Shaping an antibody interface with an acyl carrier protein

The target is an acyl carrier protein from Streptomyces, or possibly one domain of it. The site is a mostly helical surface that mixes hydrophobic side chains with polar and charged ones.

Target sequence: MFDEMRSQMSQTPGTENGADRIPELWAEVLGAGSDPNLGFLENGGDSFRALTLSTRIHEETGVEIDFLDILESENVHALRDLLRSAADSS

Starting antibody Fv: VH: EVQLVQSGAEVKKPGSSVKVSCKASGGSFRKSFISWVRQAPGQGLEWMGVILPLYGLTDYAQKFQGRVTITADESTSTAYMELSSLRSEDTAVYYCARTDNPYEFLYIGYWGQGTLVTVSS VL: NFMLTQPHSVSESPGKTVTISCTRSSGDIDSGDVQWYQQRPGSAPTTVIYRSTNRPSGVPDRFSGSIDSSSNSASLTISGLKTEDEADYYCQSFDPQNPHKVFGGGTKLTVL

Structure prediction before any mutation:
């Protein structure tokens, strides 16, 4: 699932809302050893790491995700779904 | 237009404290990030810490942890930096700096004019 | 924890091009955005490049920023040098896992 989603991000323009970037950006901020099935806080995240991730998401996708919603994310998939929902609202 | 206006120069004795103010105008103060950066005479820039006034959320560089306190007063749109236990090495120009956009946390948009703090016996 | 290393000074004639380097000591330069600040004597810094390559409104297009992953460095390039470009220039970056702002040591640009 992850690898297939990640490999599709650069190959499906026009249908991509940036959600496929989320696993990479998550690991960028939390570290390569982070567990995608644990929450942002459970992975050692904090407010400033969440602000960093919010900024990185906005830079890559143009989508605004509140850092508080990142802090509350229960896993990487929940954040990806949040981005998809926010991108559709824009 | 965003502007940052800092308090005037101060002369302090070693062992005392200084509190520098930074009044912001324009934009949304409570959603802005206010950083403090200092510059010793003839030296480079050194980041000290940051506040997000909306939540009182602060973070400090390790070098200053325990000596610096950054606060904000939303009613006056003013941020403050207090540095305690002053030494001669703390002689510097202290800048406040502001990031306009909450999604641009990682860089600085605007700088105050600077406040010279001189620590001498 | 990383450091950003800049040359202490560079000089060049009006109309020429200068490049100021900013080398990261550990971790990848690509992992954090690089900002550049200009500080004229007696003045506060101003931002001339953000997010490695972007110019704020009002900054002339002769200022450009770039990243070179092979040397683990960022560069500020100023073409068509003018005497008003004489200033100190600082790079700045961060670590996404510990986003304290880190400044380079600064470079004095002299326009002869």
């Amino acid at each position: 699932m992850f690898d297939e989603m990640r490999s599709q991000m650069s190959q499906t323009p026009g249908t991509e809302n940036g959600a496929d970037r989320i696993p990479e950006l998550w690991a960028e901020v939390l570290g390569a050893g982070s567990d995608p099935n644990l929450g942002f806080l459970e992975n050692g995240g904090d407010s400033f790491r969440a602000l960093t991730l919010s900024t990185r998401i906005h830079e890559e996708t143009g989508v605004e995700i509140d850092f508080l919603d990142i802090l509350e994310s229960e896993n990487v998939h929940a954040l990806r779904d949040l981005l998809r929902s926010a991108a559709d609202s824009s | 237009e965003v502007q940052l206006v800092q308090s005037g120069a101060e002369v302090k004795k070693p062992g005392s404290s200084v509190k520098v103010s930074c009044k912001a105008s324009g934009g949304s103060f409570r959603k802005s990030f206010i950083s403090w950066v200092r510059q010793a005479p003839g030296q480079g820039l050194e980041w000290m810490g940051v506040i997000l006034p909306l939540y009182g959320l602060t973070d400090y560089a390790q070098k200053f942890q325990g000596r610096v306190t950054i606060t904000a007063d939303e009613s006056t749109s003013t941020a403050y930096m207090e540095l305690s236990s002053l030494r001669s090495e703390d002689t510097a120009v202290y800048y406040c700096a502001r990031t306009d956009n909450p999604y641009e946390f990682l860089y600085i948009g605007y700088w105050g004019q600077g406040t010279l703090v001189t620590v001498s016996s | 924890n990383f450091m950003l290393t800049q040359p202490h000074s560079v000089s060049e004639s009006p109309g020429k091009t200068v490049t100021i380097s900013c080398t990261r000591s550990s971790g990848d330069i690509d992992s954090g955005d690089v900002q550049w600040y200009q500080q004229r004597p007696g003045s506060a810094p101003t931002t001339v490049i953000y997010r490695s390559t972007n110019r704020p409104s009002g900054v002339p297009d002769r200022f450009s920023g770039s990243i070179d992953s092979s040397s683990n460095s960022a560069s500020l390039t100023i073409s068509g040098l003018k005497t008003e470009d004489e200033a100190d220039y600082y790079c700045q970056s961060f670590d996404p896992q510990n986003p304290h702002k880190v400044f380079g040591g600064g470079t004095k640009l002299t326009v002869l």

Numbering runs sequentially along each chain. Antibody residues are marked heavy-chain or light-chain, and all others are the target's. Every structure and outcome here is a computed prediction, untested by experiment.

Q: Does heavy-chain E104S/F105L improve, impair or maintain binding?

A: It likely impairs it severely. In the starting CDR-H3, heavy-chain Glu104 grazes Thr55, and heavy-chain Phe105 rests on Phe48 and Leu51. The mutant cannot be placed reliably. Lost hydrophobic packing may contribute, but the two mutations are not separated here.

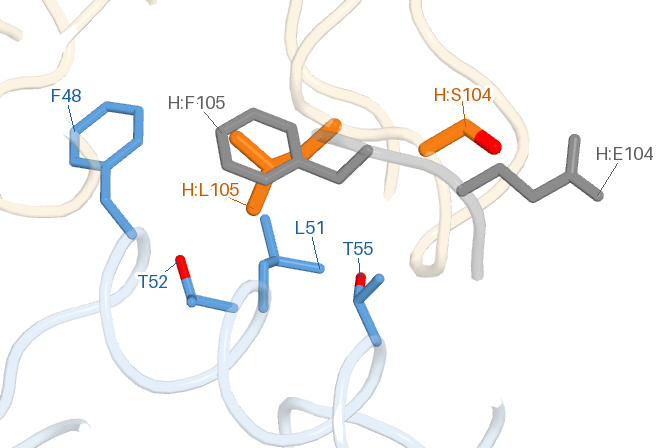
Heavy-chain E104S/F105L, old side chains gray and new ones orange, with target Phe48, Leu51, Thr52 and Thr55 in blue. The close-ups each come from a single predicted structure, whose polar contacts are dashed; the text counts only contacts that most of the models share.

Q: Is light-chain D33S an upgrade?

A: Yes, a predicted upgrade. The CDR-L1 aspartate sits close to Glu59, pairing two negative charges. Neutral serine only brushes that glutamate, so the gain probably comes from relieving repulsion. This mutant becomes the current lead.

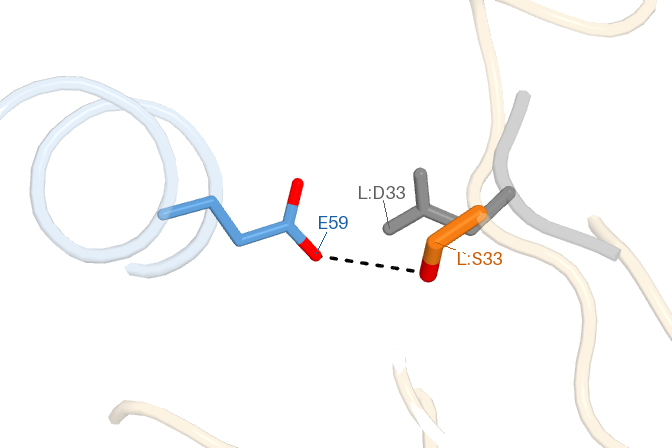
Light-chain D33S beside target Glu59.

Q: Can heavy-chain L106F with light-chain N98L out-bind the current lead?

A: No, it is predicted to fall far short. Phenylalanine keeps the CDR-H3 leucine's contacts with Thr52 and Thr55, but heavy-chain Tyr107 loses its hydrogen bond to Glu59. Light-chain position 98, in CDR-L3, makes no lasting contact either way.

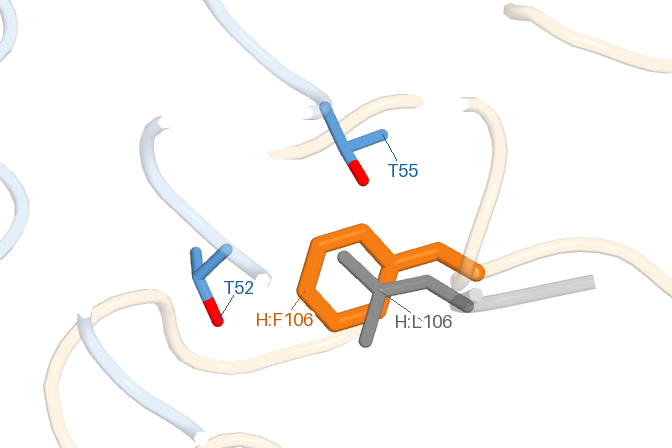
Heavy-chain L106F beside target Thr52 and Thr55.

Q: What does heavy-chain L106F with light-chain S31T do to the interaction?

A: It loosens the modelled interaction. In CDR-L1, threonine packs against Glu28, where serine skims Glu28 and Arg56. Phenylalanine still meets Thr52 and Thr55, but heavy-chain Leu52 leaves Phe67 and heavy-chain Tyr107 again loses its bond.

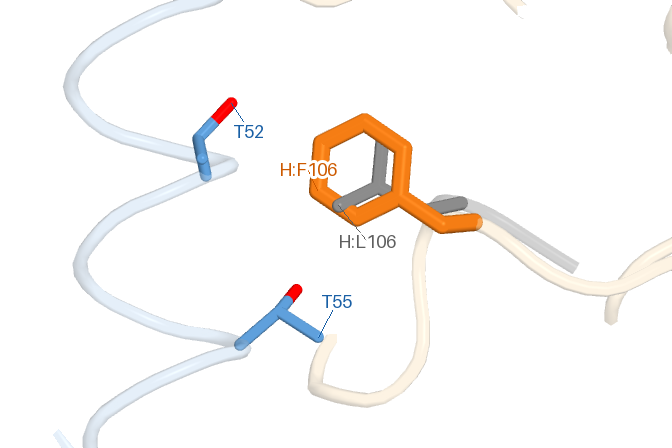
Heavy-chain L106F with target Thr52 and Thr55.

Q: Does heavy-chain L106F alone improve, impair or maintain binding?

A: It likely impairs it. Contact with both threonines persists, while heavy-chain Phe105 loses Leu51 and heavy-chain Tyr107 loses its bond to Glu59. In this version of the loop, the larger ring seems to disturb its neighbours without finding new partners.

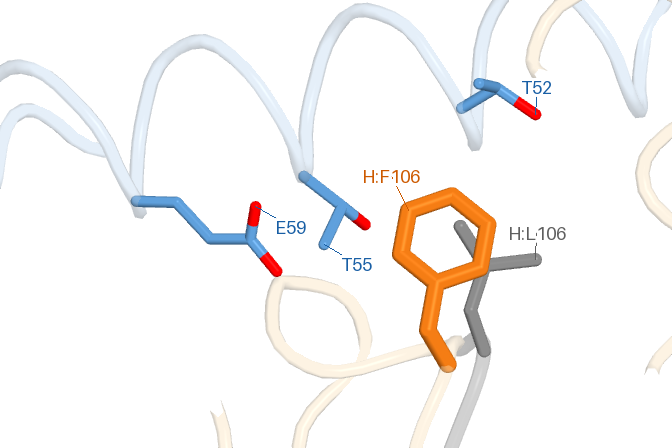
Heavy-chain L106F with target Thr52, Thr55 and Glu59.

Q: Is heavy-chain Y103L an upgrade?

A: No, a predicted downgrade. This CDR-H3 tyrosine lies against His58, Glu64 and Ile65. Leucine keeps the first two and makes a backbone hydrogen bond to Thr55, but gives up Ile65, and heavy-chain Leu52 loses Phe67. A flat ring may suit this surface better.

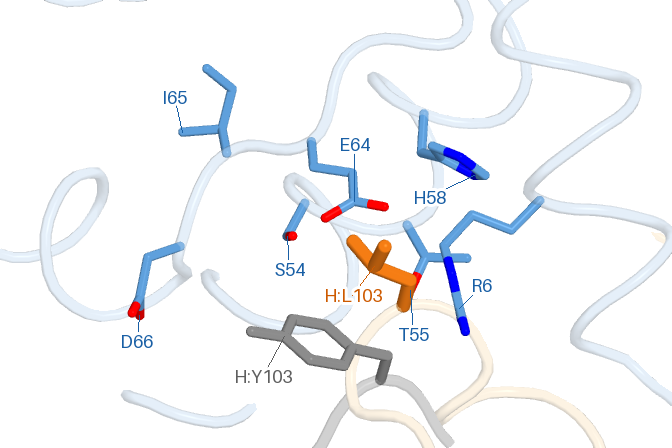
Heavy-chain Y103L near target Thr55, His58, Glu64 and Ile65.

Q: Can heavy-chain L57I with light-chain P96R out-bind the current lead?

A: No, it is expected to trail badly. The CDR-H2 leucine covers Ser47, Phe48 and Phe67, and the CDR-L3 proline meets Glu28 and Val29. With both replaced, no dependable pose emerges, and neither mutation can be singled out.

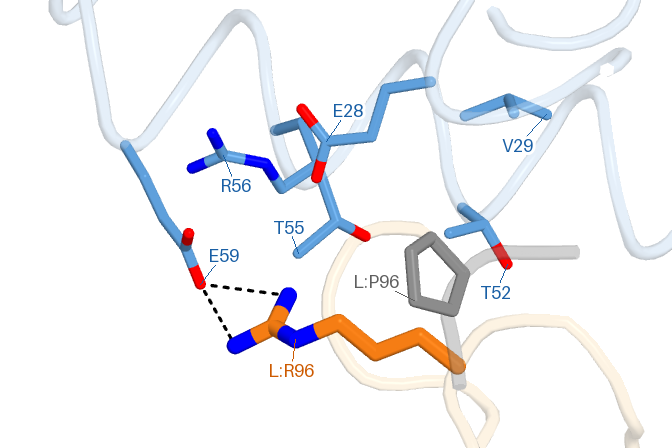
Light-chain P96R near target Glu28, Val29 and Arg56.

Q: What does heavy-chain F105L alone do to the interaction?

A: It greatly loosens the predicted interaction. Without the ring against Phe48 and Leu51, the antibody has no convincing placement. The current lead apparently depends on this hydrophobic anchor.

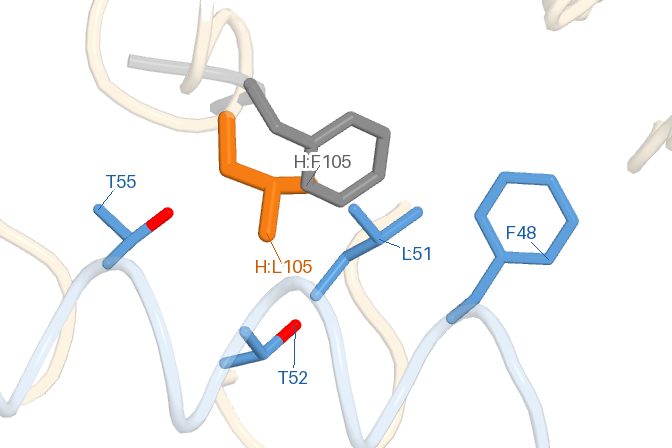
Heavy-chain F105L laid onto the earlier pose, with target Phe48, Leu51, Thr52 and Thr55.

Q: Does heavy-chain P102I improve, impair or maintain binding?

A: It likely improves it. The CDR-H3 proline hardly reaches Leu51 and Thr55, whereas isoleucine settles against Leu51 and Phe67, plausibly burying more hydrophobic surface. Light-chain Gln97 also picks up Leu30. The mutation joins light-chain D33S in the current lead.

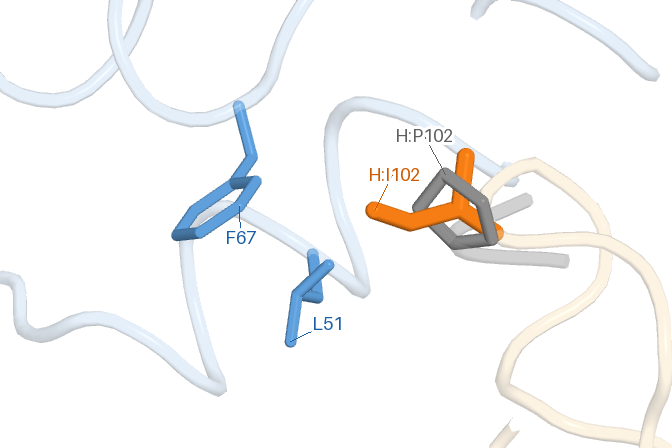
Heavy-chain P102I beside target Leu51 and Phe67.

Q: Is heavy-chain L106F an upgrade on this lead?

A: No, more of a predicted sidegrade. The ring now reaches Arg56 and Glu59 as well as Thr52 and Thr55. Light-chain Gln97 trades Leu30 for a hydrogen bond to the Glu28 backbone, and heavy-chain Phe105 loses Leu51. Gains and losses seem to cancel, and the lead stands.

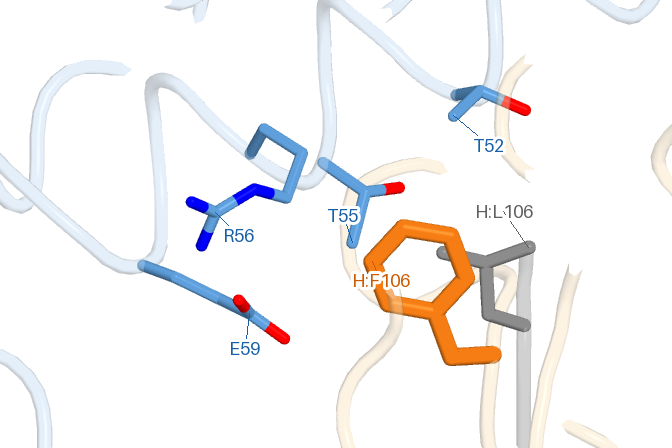
Heavy-chain L106F with target Thr52, Thr55, Arg56 and Glu59.

Q: Can light-chain S31N out-bind the current lead?

A: No, the prediction is a tie. Asparagine leans on Glu28, which serine only grazes, and light-chain Ser33 gains a hydrogen bond to Glu59, while light-chain Gln97 loses Leu30. Such polar contacts may offer little over water. The mutation is not kept.

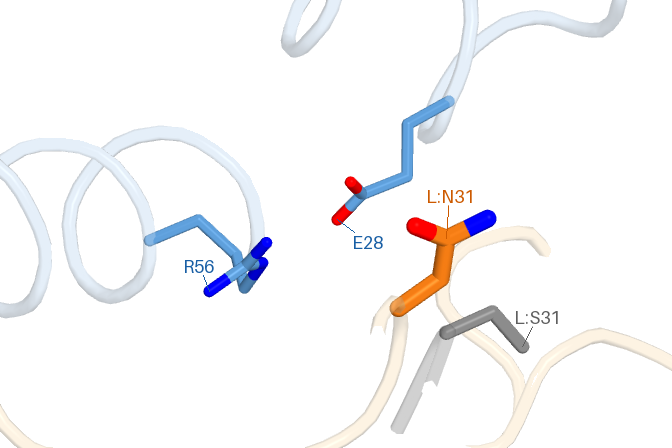
Light-chain S31N near target Glu28 and Arg56.

Q: What does heavy-chain F105L do to this lead's interaction?

A: Nothing notable; the modelled interaction holds. Leucine retains Phe48, Leu51 and the backbone hydrogen bond to Thr55, and adds Thr52. Heavy-chain Leu52 gains Leu51, while heavy-chain Tyr55 loses Leu68. Only heavy-chain P102I separates this from the previous attempt, so its packing may make the ring dispensable. The lead keeps phenylalanine.

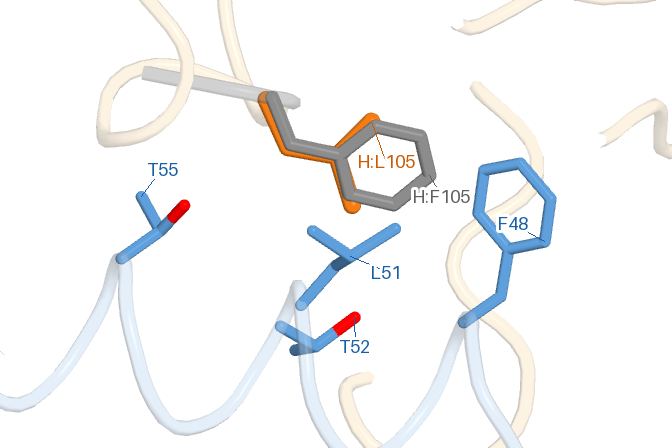
Heavy-chain F105L with target Phe48, Leu51, Thr52 and Thr55.

Q: Does heavy-chain F105V with light-chain S33G improve, impair or maintain binding?

A: It likely impairs it sharply. Valine preserves the contacts with Phe48, Leu51 and Thr55, and heavy-chain Phe33 gains Phe48. Glycine gives up only serine's faint touch on Glu59. These contacts do not explain so large a drop.

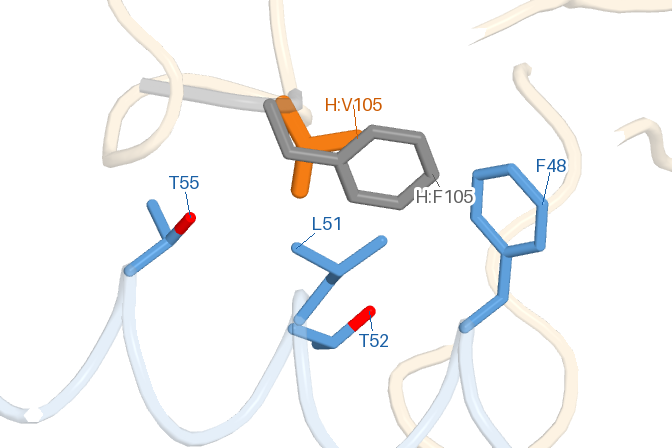
Heavy-chain F105V with target Phe48, Leu51, Thr52 and Thr55.

Q: Is heavy-chain Y103R with light-chain R51P an upgrade?

A: No, a large predicted downgrade. The new arginine keeps His58 and Glu64 and forms a salt bridge with the latter, but proline in CDR-L2 removes the salt bridge to Glu59. The pose shifts, heavy-chain Ile102 leaves Phe67, and heavy-chain positions 103 and 105 lose their backbone bonds to Thr55, although light-chain Ser33 gains a bond to Glu59. Either mutation could be responsible.

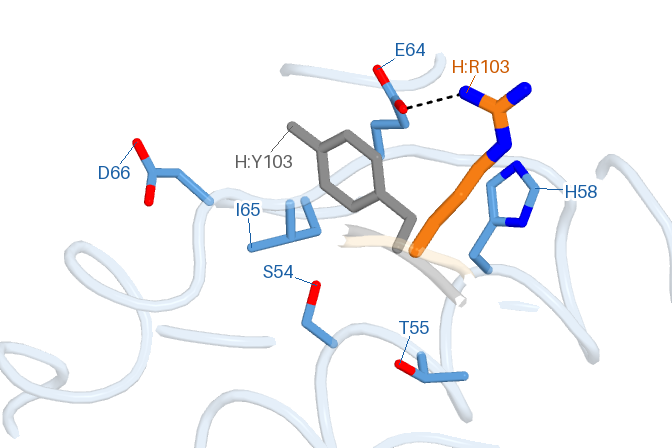
Heavy-chain Y103R near target Thr55, His58 and Glu64.

Q: Can heavy-chain T58A with light-chain P96L out-bind the current lead?

A: Yes, it is predicted to. Leucine keeps proline's contact with Glu28 and exchanges Val29 for Arg56, perhaps using the nonpolar stems of those charged side chains. Heavy-chain position 58, in CDR-H2, only skims Phe48 before and after. Heavy-chain Tyr107 gains packing against Glu59, while heavy-chain Val50 loses Phe48, heavy-chain Leu57 loses Phe67 and light-chain Gln97 loses Leu30. Credit belongs to the pair, and both enter the current lead.

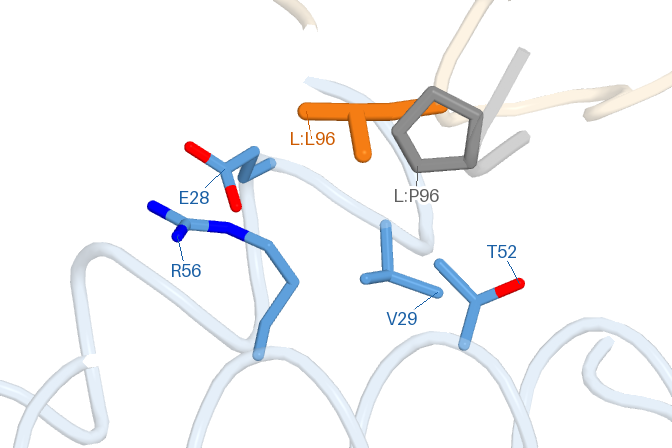
Light-chain P96L near target Glu28, Val29 and Arg56.

Q: What does heavy-chain L106F do to the interaction now?

A: Little; predicted binding holds. Phenylalanine adds Glu59 to leucine's contacts with Thr52, Thr55 and Arg56. Heavy-chain Val50, Leu57 and Ile102 regain Phe48, Phe67 and Leu51 respectively, and light-chain Arg51 no longer crowds the like-charged Arg6, but heavy-chain Leu52 loses Phe67. More contacts need not mean a better design, and leucine stays.

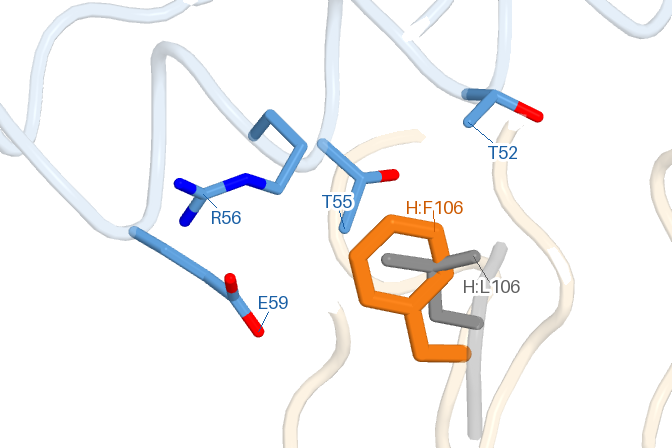
Heavy-chain L106F beside target Thr52, Thr55, Arg56 and Glu59.

Q: Does heavy-chain Y103F with light-chain N54S improve, impair or maintain binding?

A: It likely maintains it. Phenylalanine meets His58 and Glu64 as tyrosine does, suggesting the hydroxyl matters little. In CDR-L2, serine drops asparagine's glancing contact with Met5. Neither is carried forward.

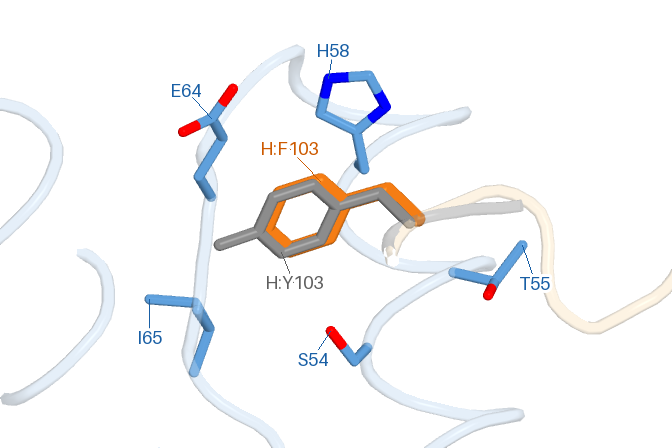
Heavy-chain Y103F near target His58 and Glu64.

The best design carries heavy-chain T58A/P102I and light-chain D33S/P96L. It is predicted to bind far better than the start, with a confidently modelled interface.

Final sequence: VH: EVQLVQSGAEVKKPGSSVKVSCKASGGSFRKSFISWVRQAPGQGLEWMGVILPLYGLADYAQKFQGRVTITADESTSTAYMELSSLRSEDTAVYYCARTDNIYEFLYIGYWGQGTLVTVSS VL: NFMLTQPHSVSESPGKTVTISCTRSSGDIDSGSVQWYQQRPGSAPTTVIYRSTNRPSGVPDRFSGSIDSSSNSASLTISGLKTEDEADYYCQSFDLQNPHKVFGGGTKLTVL

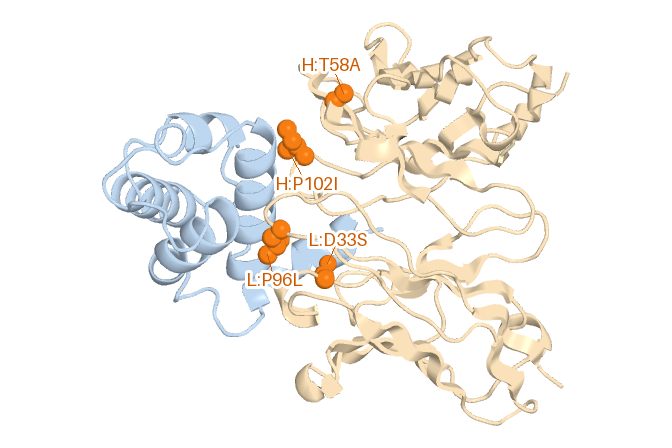
The final complex, target pale blue and antibody pale orange, with mutated side chains as orange spheres.

The predictions favor hydrophobic cover for Phe48, Leu51, Phe67 and Leu68, supplied by heavy-chain Phe33, Leu52, Tyr55, Leu57, Ile102 and Phe105. Phenylalanine is the safest choice at heavy-chain 105, where leucine matches it only with heavy-chain Ile102 present. They also favor an aromatic ring at heavy-chain 103, against His58 and Glu64, and leucine at heavy-chain 106, where phenylalanine at best ties.

Around that core, they favor neutral serine at light-chain 33 near Glu59, and light-chain Leu96 against Glu28 and Arg56, tested only alongside heavy-chain Ala58. The best design also pairs Glu59 with heavy-chain Tyr107 and light-chain Arg51, and Arg6 with heavy-chain Glu104. The predictions argue against a negative charge beside Glu59, and against counting on a new contact when it costs the neighbouring packing and hydrogen bonds.